# Minibinder interface with a cyanobacterial DUF4327 protein

A helical tyrosine stands out at this site on the DUF4327 domain-containing protein from Cyanophyceae, and the starting 88-residue minibinder was modelled with aromatic and aliphatic side chains gathered around it. All structures and binding outcomes here were predicted by computer, and none was measured.

Target sequence: MSPTLSTPIVHYAINMIRDEARHLVDTGCIARQQPLYVLCQYIPAREWEVVEQELEDNGYLLRDRVSDLLGREDWSND

Starting binder: SNSNYIFTEAQQDVILKSFLKDFANAAERAHEAGEGERGVAKLLKLSRELRELADEMVRLKEISREAAERFKRELAKLMGEARARLLQ

Backbone model:
């Protein structure tokens, strides 16, 4: 039986970041045309490094647009 | 602390370092692909785009003029190093 863990690791999955970005767009805090780095205003400083790494691991650059992360907003066969 | 900009100094540093990493990675890919003069042309275009982005960030009060100028100096250094490697 292990002792109590001393430090939890903060993890972000790409879908969590996408969901937060979508929420920020829906509430008018950011716009789809803005670069992804605007998210750093809404993510605590201690968590930003983890978010940045997760974005990079999924092929996103901080200068890419929020719309690139969110994908298409319309159905291809509406 | 007191800030006249959208991002704190630490955030400005982190964001601008990400752009330098983008450039360095692009330079490494061009070198690994043996692109030579074509690689230099691609990197010059990317350098211009990143400098224009930094200028826009200053206009939007996202970063300071001093931060943008430090970024441009480092970018110019990386561009010169990349050019030398690609044209060997």
């Amino acid at each position: 039986m292990s002792p109590t863990l001393s430090t939890p690791i903060v993890h972000y999955a790409i879908n969590m970041i996408r969901d937060e970005a979508r929420h920020l767009v829906d509430t008018g805090c950011i716009a789809r045309q803005q670069p992804l780095y605007v998210l750093c205003q809404y993510i605590p400083a201690r968590e930003w490094e983890v978010v940045e790494q997760e974005l990079e691991d999924n092929g996103y650059l901080l200068r890419d647009r929020v719309s690139d992360l969110l994908g298409r907003e319309d159905w291809s066969n509406d | 602390s007191n800030s006249n900009y959208i991002f704190t100094e630490a955030q400005q540093d982190v964001i601008l370092k990400s752009f330098l990493k983008d450039f360095a990675n692009a330079a490494e890919r061009a070198h690994e692909a043996g692109e030579g003069e074509r690689g230099v042309a691609k990197l010059l275009k990317l350098s211009r785009e990143l400098r224009e982005l930094a200028d826009e960030m200053v206009r939007l009060k996202e970063i300071s003029r001093e931060a943008a100028e430090r970024f441009k100096r480092e970018l110019a250094k990386l561009m010169g190093e990349a050019r030398a490697r690609l044209l060997q």

That tyrosine, target Y37, lies near C40 and Q41. The site also takes in W48, the acidic E49, E52 and E56, and a loop carrying L61, L62 and R63. Each step mutated the baseline, meaning the best design up to that point.

## The binder's periphery and N-terminal loop

In step 1, with H31Y/R48Q introduced, the binder's predicted affinity for the target rose. Binder positions 31 (helix 1) and 48 (helix 2) made no stable contact with the target before or after, so the contacts did not explain the gain. Both mutations were carried into the baseline.

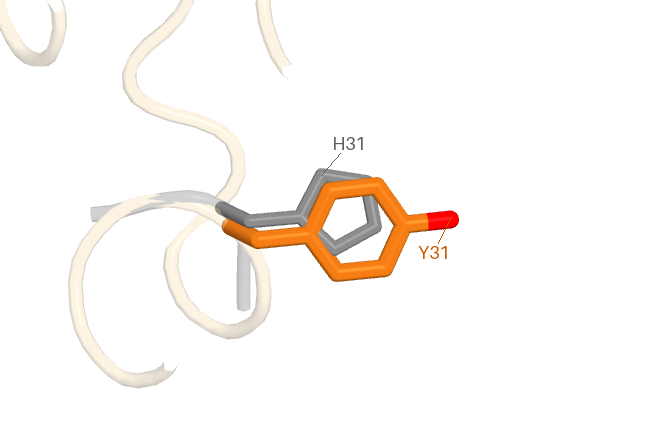
Binder H31Y, with no target residue near enough to draw; close-ups show the old side chain in gray, the new in orange and target residues in blue. Throughout, dashed lines are the polar contacts of just the one model drawn; a bond that most other predictions lack is treated as absent in the text.

With F7W/N25K in place in step 2, predicted binding was far weaker than for the baseline, and the complex could not be modelled reliably. Binder F7, in the N-terminal loop, had nestled against target Y37, V38, C40 and Q41, while N25 in helix 1 only grazed target E56. The larger indole may not have fitted there, although the lysine could also have contributed.

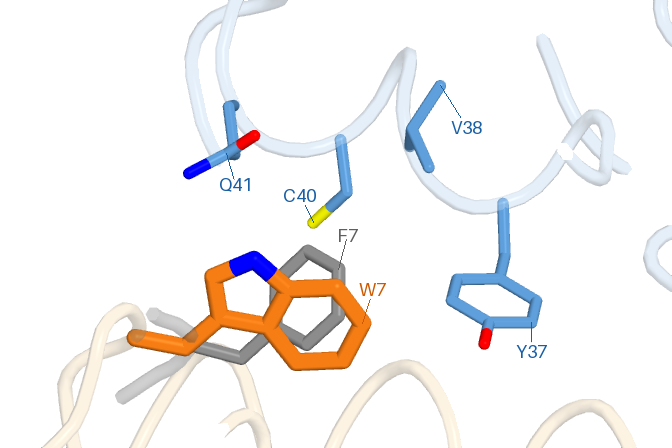
Binder F7W beside target Y37, V38, C40 and Q41.

With I6E/M57L in step 3, the binder was predicted to hold the target much less firmly. Binder residue 6 exchanged packing against target Q41 for a backbone hydrogen bond to it. In helix 2, L57 still lay against target Y37, but binder E62 stopped packing there and I15 left target C40. The shorter leucine may have loosened this cluster, and new contacts with target W48 and E56 evidently did not compensate.

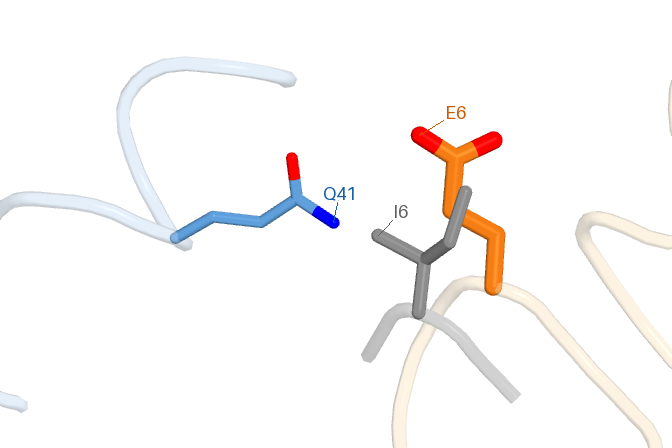
Binder I6E beside target Q41.

## Around target R63 and Y37

In step 4, D22N/Y31H lowered predicted binding. Binder D22 in helix 1 had rested on target L61 and formed a salt bridge with R63, whereas the neutral asparagine only brushed them. Binder L50 also came off R63, and F7 off C40. Losing the charge pair was a plausible cause, but the distant Y31H reversed part of step 1 and may have shared the cost.

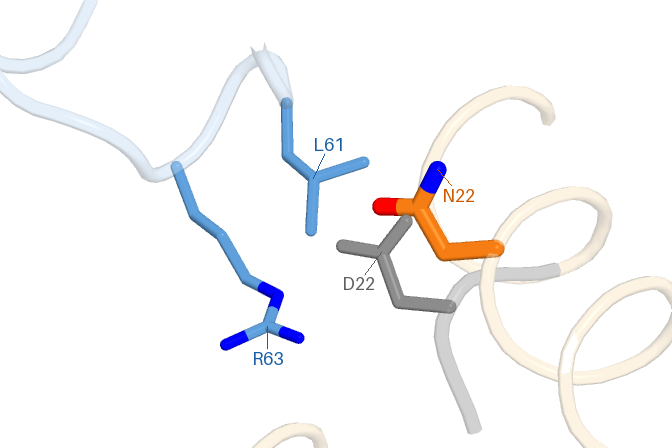
Binder D22N beside target L61 and R63.

Once D22N/E62Y was introduced in step 5, predicted affinity fell sharply. The salt bridge to target R63 was again missing. Binder E62, in the loop after helix 2, had hydrogen-bonded to target Y37; its replacement packed against Y37 and V38 without that bond. The binder shifted, losing Q11's hydrogen bond to the backbone of target C40 and F19's packing on Y37. The two polar contacts may have helped set its position.

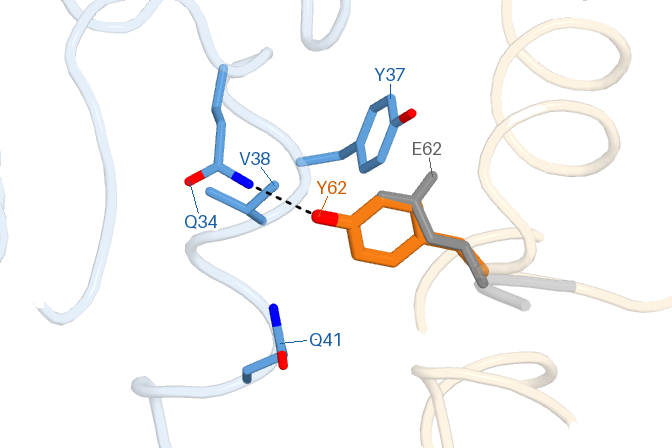
Binder E62Y beside target Q34, Y37, V38 and Q41.

With I6V/E62K in place in step 6, modelled binding was weaker than the baseline's. Binder V6 made a backbone hydrogen bond to target Q41 instead of packing against it. Binder K62 kept a hydrogen bond to target Y37 but no longer packed on the ring. Either the lost packing or the charge reversal could have mattered.

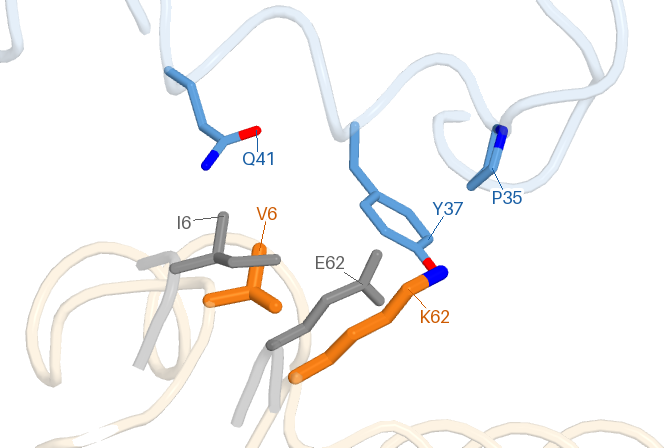
Binder E62K and I6V beside target P35, Y37 and Q41.

## Helix 1 and the flanking positions

With E9D/G80A in step 7, the binder was expected to hold the target about as firmly as before. Neither binder position, in helix 1 and helix 3 respectively, engaged the target in either form. These conservative mutations were not kept.

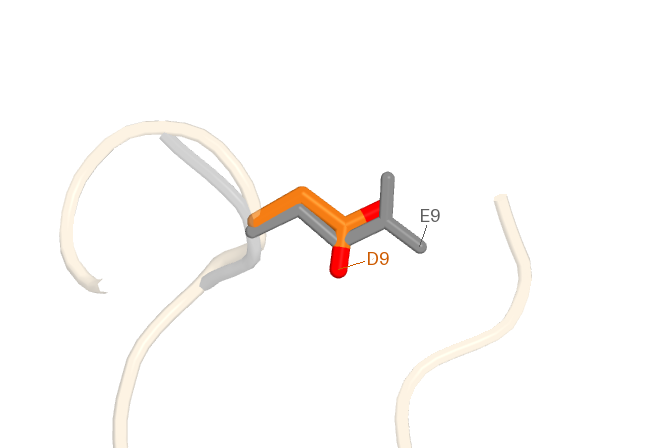
Binder E9D, with no target residue near enough to draw.

In step 8, S18K/D22F greatly lowered predicted binding and left no trustworthy model of the complex. Binder S18 had sat against target L62, one helical turn from D22 and its salt bridge to target R63. Two larger side chains may have crowded the target's loop, and phenylalanine could not supply a negative charge for the arginine.

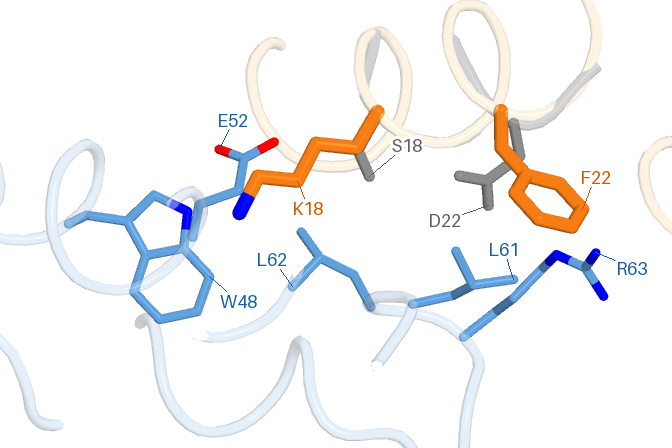
Binder S18K and D22F, laid onto the earlier design's pose, beside target W48, E52, L61, L62 and R63.

With I6M/M57Y introduced in step 9, predicted affinity dropped steeply, again with no dependable placement of the binder. Binder I6 had lain against target Q41, and M57 against Y37. A rigid ring at 57 may have suited that surface less well than flexible methionine, but the two mutations could not be separated.

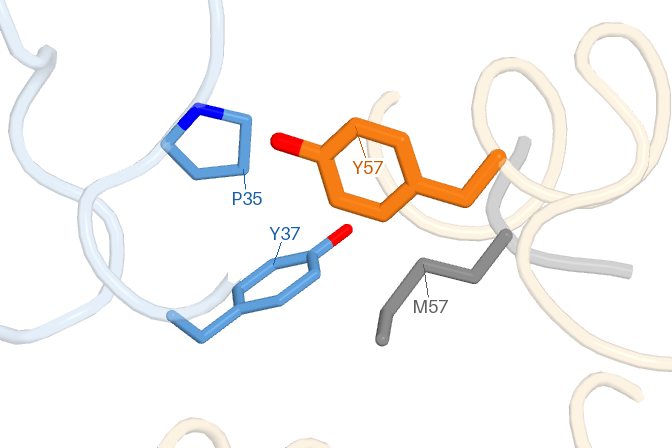
Binder M57Y beside target P35 and Y37.

## The surface around target W48

With V14F/M79R in place in step 10, predicted binding was far stronger than for the baseline. Binder V14, in helix 1, had scarcely reached target W48 and E52. The phenylalanine packed against both, and against C40, E49 and L62. Binder A10 and Q11 also settled onto W48, while I6 switched from packing on target Q41 to a backbone hydrogen bond. Since R79 in helix 3 made no stable contact, the ring filling unused space was the likelier explanation. Both mutations joined the baseline.

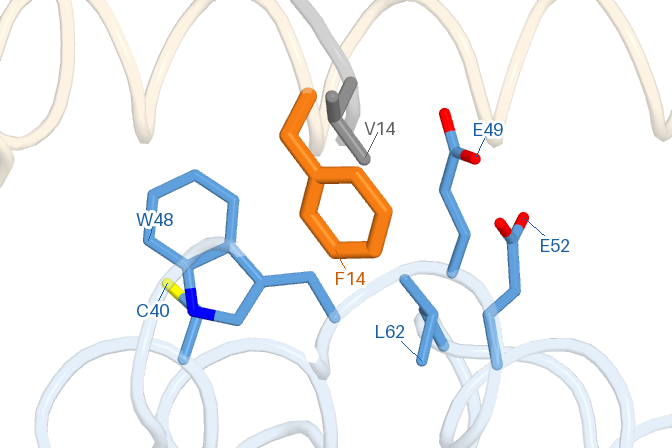
Binder V14F beside target C40, W48, E49, E52 and L62.

With S3D/A27G in step 11, the binder's computed hold on the target was essentially unchanged. Binder positions 3, in the N-terminal loop, and 27, in helix 1, had no lasting contact with the target before or after. The baseline stayed as it was.

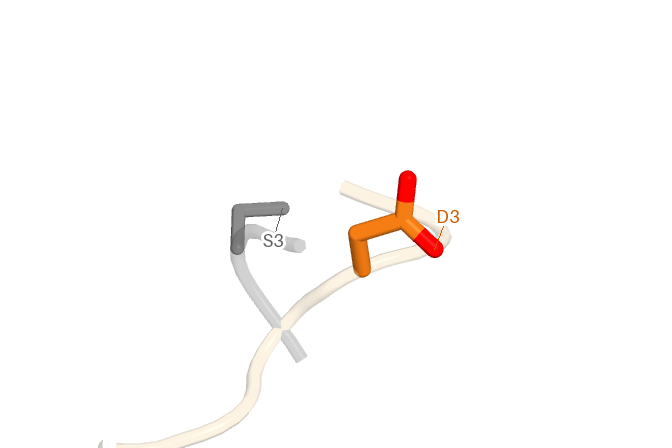
Binder S3D, with no target residue near enough to draw.

In step 12, F14M/L46W lowered predicted binding substantially. Of the target residues around binder F14, methionine kept only W48, and binder A10 and Q11 lost their packing on that tryptophan. In helix 2, binder W46 gained packing against target L61 and R63, where leucine had only skimmed R63. The result fitted a need for a broad ring at 14, though W46 may have carried its own cost.

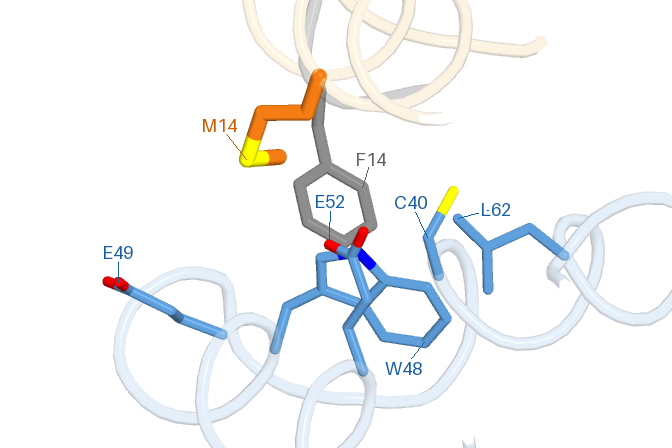
Binder F14M beside target C40, W48, E49, E52 and L62.

## From target Y37 to the acidic helix

With I15L/E62Q introduced in step 13, predicted affinity fell. Binder L15 in helix 1 still packed against target Y37 and C40, and binder Q62 retained both the hydrogen bond and the packing with Y37. The losses lay elsewhere: binder I6 with target Q41, F7 with V38, and S18 with L62. A subtle change of fit was possible, but the mutated residues' own contacts offered no explanation.

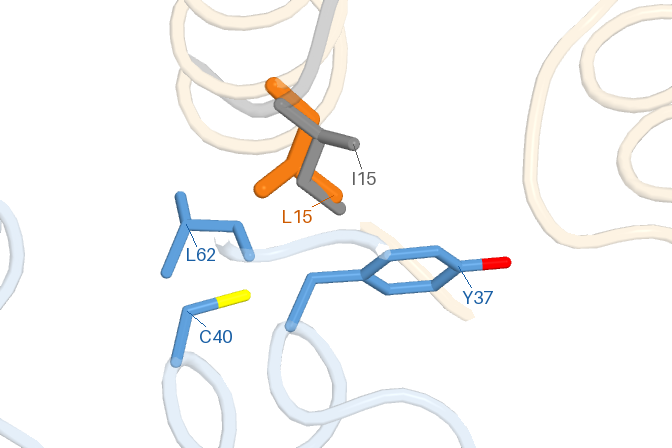
Binder I15L beside target Y37, C40 and L62.

With S18R/M57I in place in step 14, modelled binding was much weaker than the baseline's. Binder S18 had hydrogen-bonded to target E52; arginine formed salt bridges with E52 and E56 and stayed against L62. However, binder I57 hardly reached target Y37, and binder E62 lost its packing there. The new charge pairs may have been outweighed by a looser fit around Y37, or the bulky arginine may itself have been unfavorable.

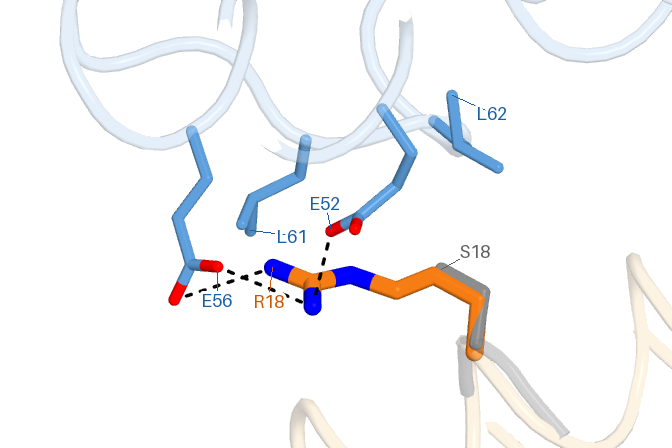
Binder S18R beside target E52, E56, L61 and L62.

With A10V/I15L in step 15, the binder was predicted to grip the target far less firmly. Binder A10 had packed on target W48, but the larger valine made no stable contact. Binder L15 kept target Y37 and lost C40, while F7 lost V38 and C40. Both I15L variants thus disturbed the N-terminal loop's contacts, suggesting that isoleucine's shape helped seat it. Valine, which favors helices less than alanine does, may have added to the loss.

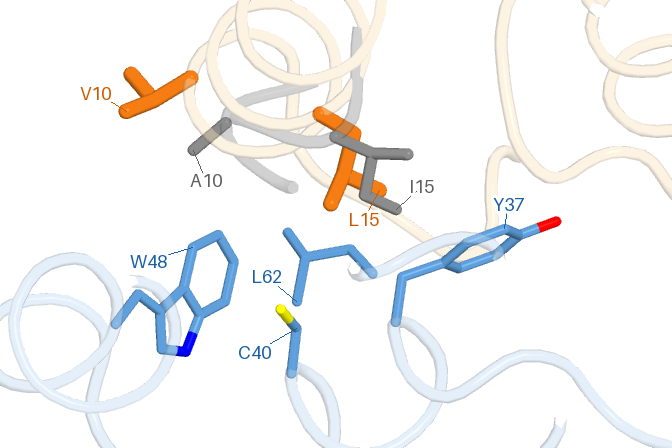
Binder I15L and A10V beside target Y37, C40, W48 and L62.

In step 16, F14Y/L53F lowered predicted binding. Binder Y14 kept most of the ring's packing and added hydrogen bonds to target E52 and the W48 backbone, but lost C40. Binder F53 in helix 2 added target Y37 to the leucine's contact with R63, while S18 came away from target L62. The added bulk or the cost of burying a hydroxyl may have outweighed the new contacts.

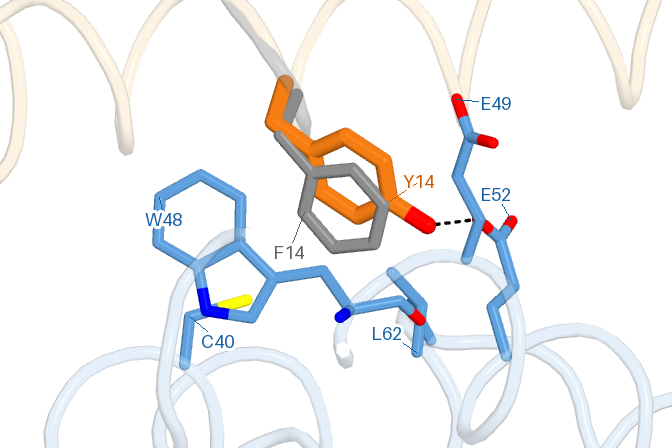
Binder F14Y beside target C40, W48, E49, E52 and L62.

## The whole interface

The best design was the baseline from step 10, carrying V14F/H31Y/R48Q/M79R. It was predicted to bind far more strongly than the start, with a confidently modelled interface.

Final binder: SNSNYIFTEAQQDFILKSFLKDFANAAERAYEAGEGERGVAKLLKLSQELRELADEMVRLKEISREAAERFKRELAKLRGEARARLLQ

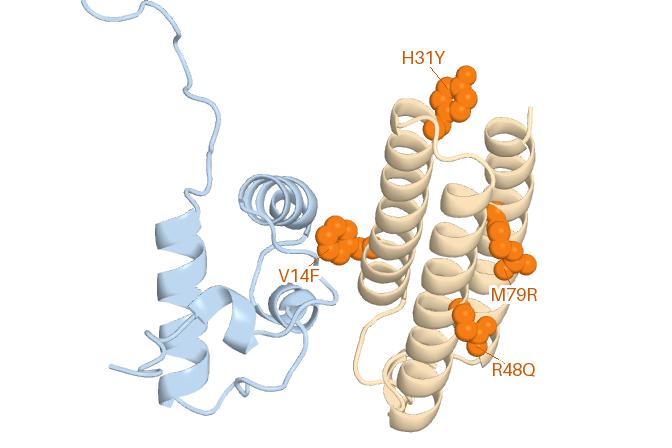
The final complex, with the target in pale blue, the binder in pale orange and side chains that differ from the start as orange spheres.

Because mutations came in pairs, preferences at single positions remained inferences. The predictions favored phenylalanine at binder 14, spanning target C40, W48 and L62, with a small alanine at 10 against W48. Around target Y37, they favored keeping binder F7, I15, M57 and the hydrogen-bonding E62. At target R63, they favored a negative charge from binder D22, alongside F19, L50 and L53. The best design also kept binder I6 at target Q41, Q11 bonded to the C40 backbone, a small polar S18 at E52, and K21 paired with E52 and E56.

The predictions went against designs that neutralized binder D22, replaced M57 or E62, enlarged positions 7, 10 or 18, or put methionine or tyrosine in place of F14. Extra salt bridges and hydrogen bonds did not improve predicted binding where existing packing was lost.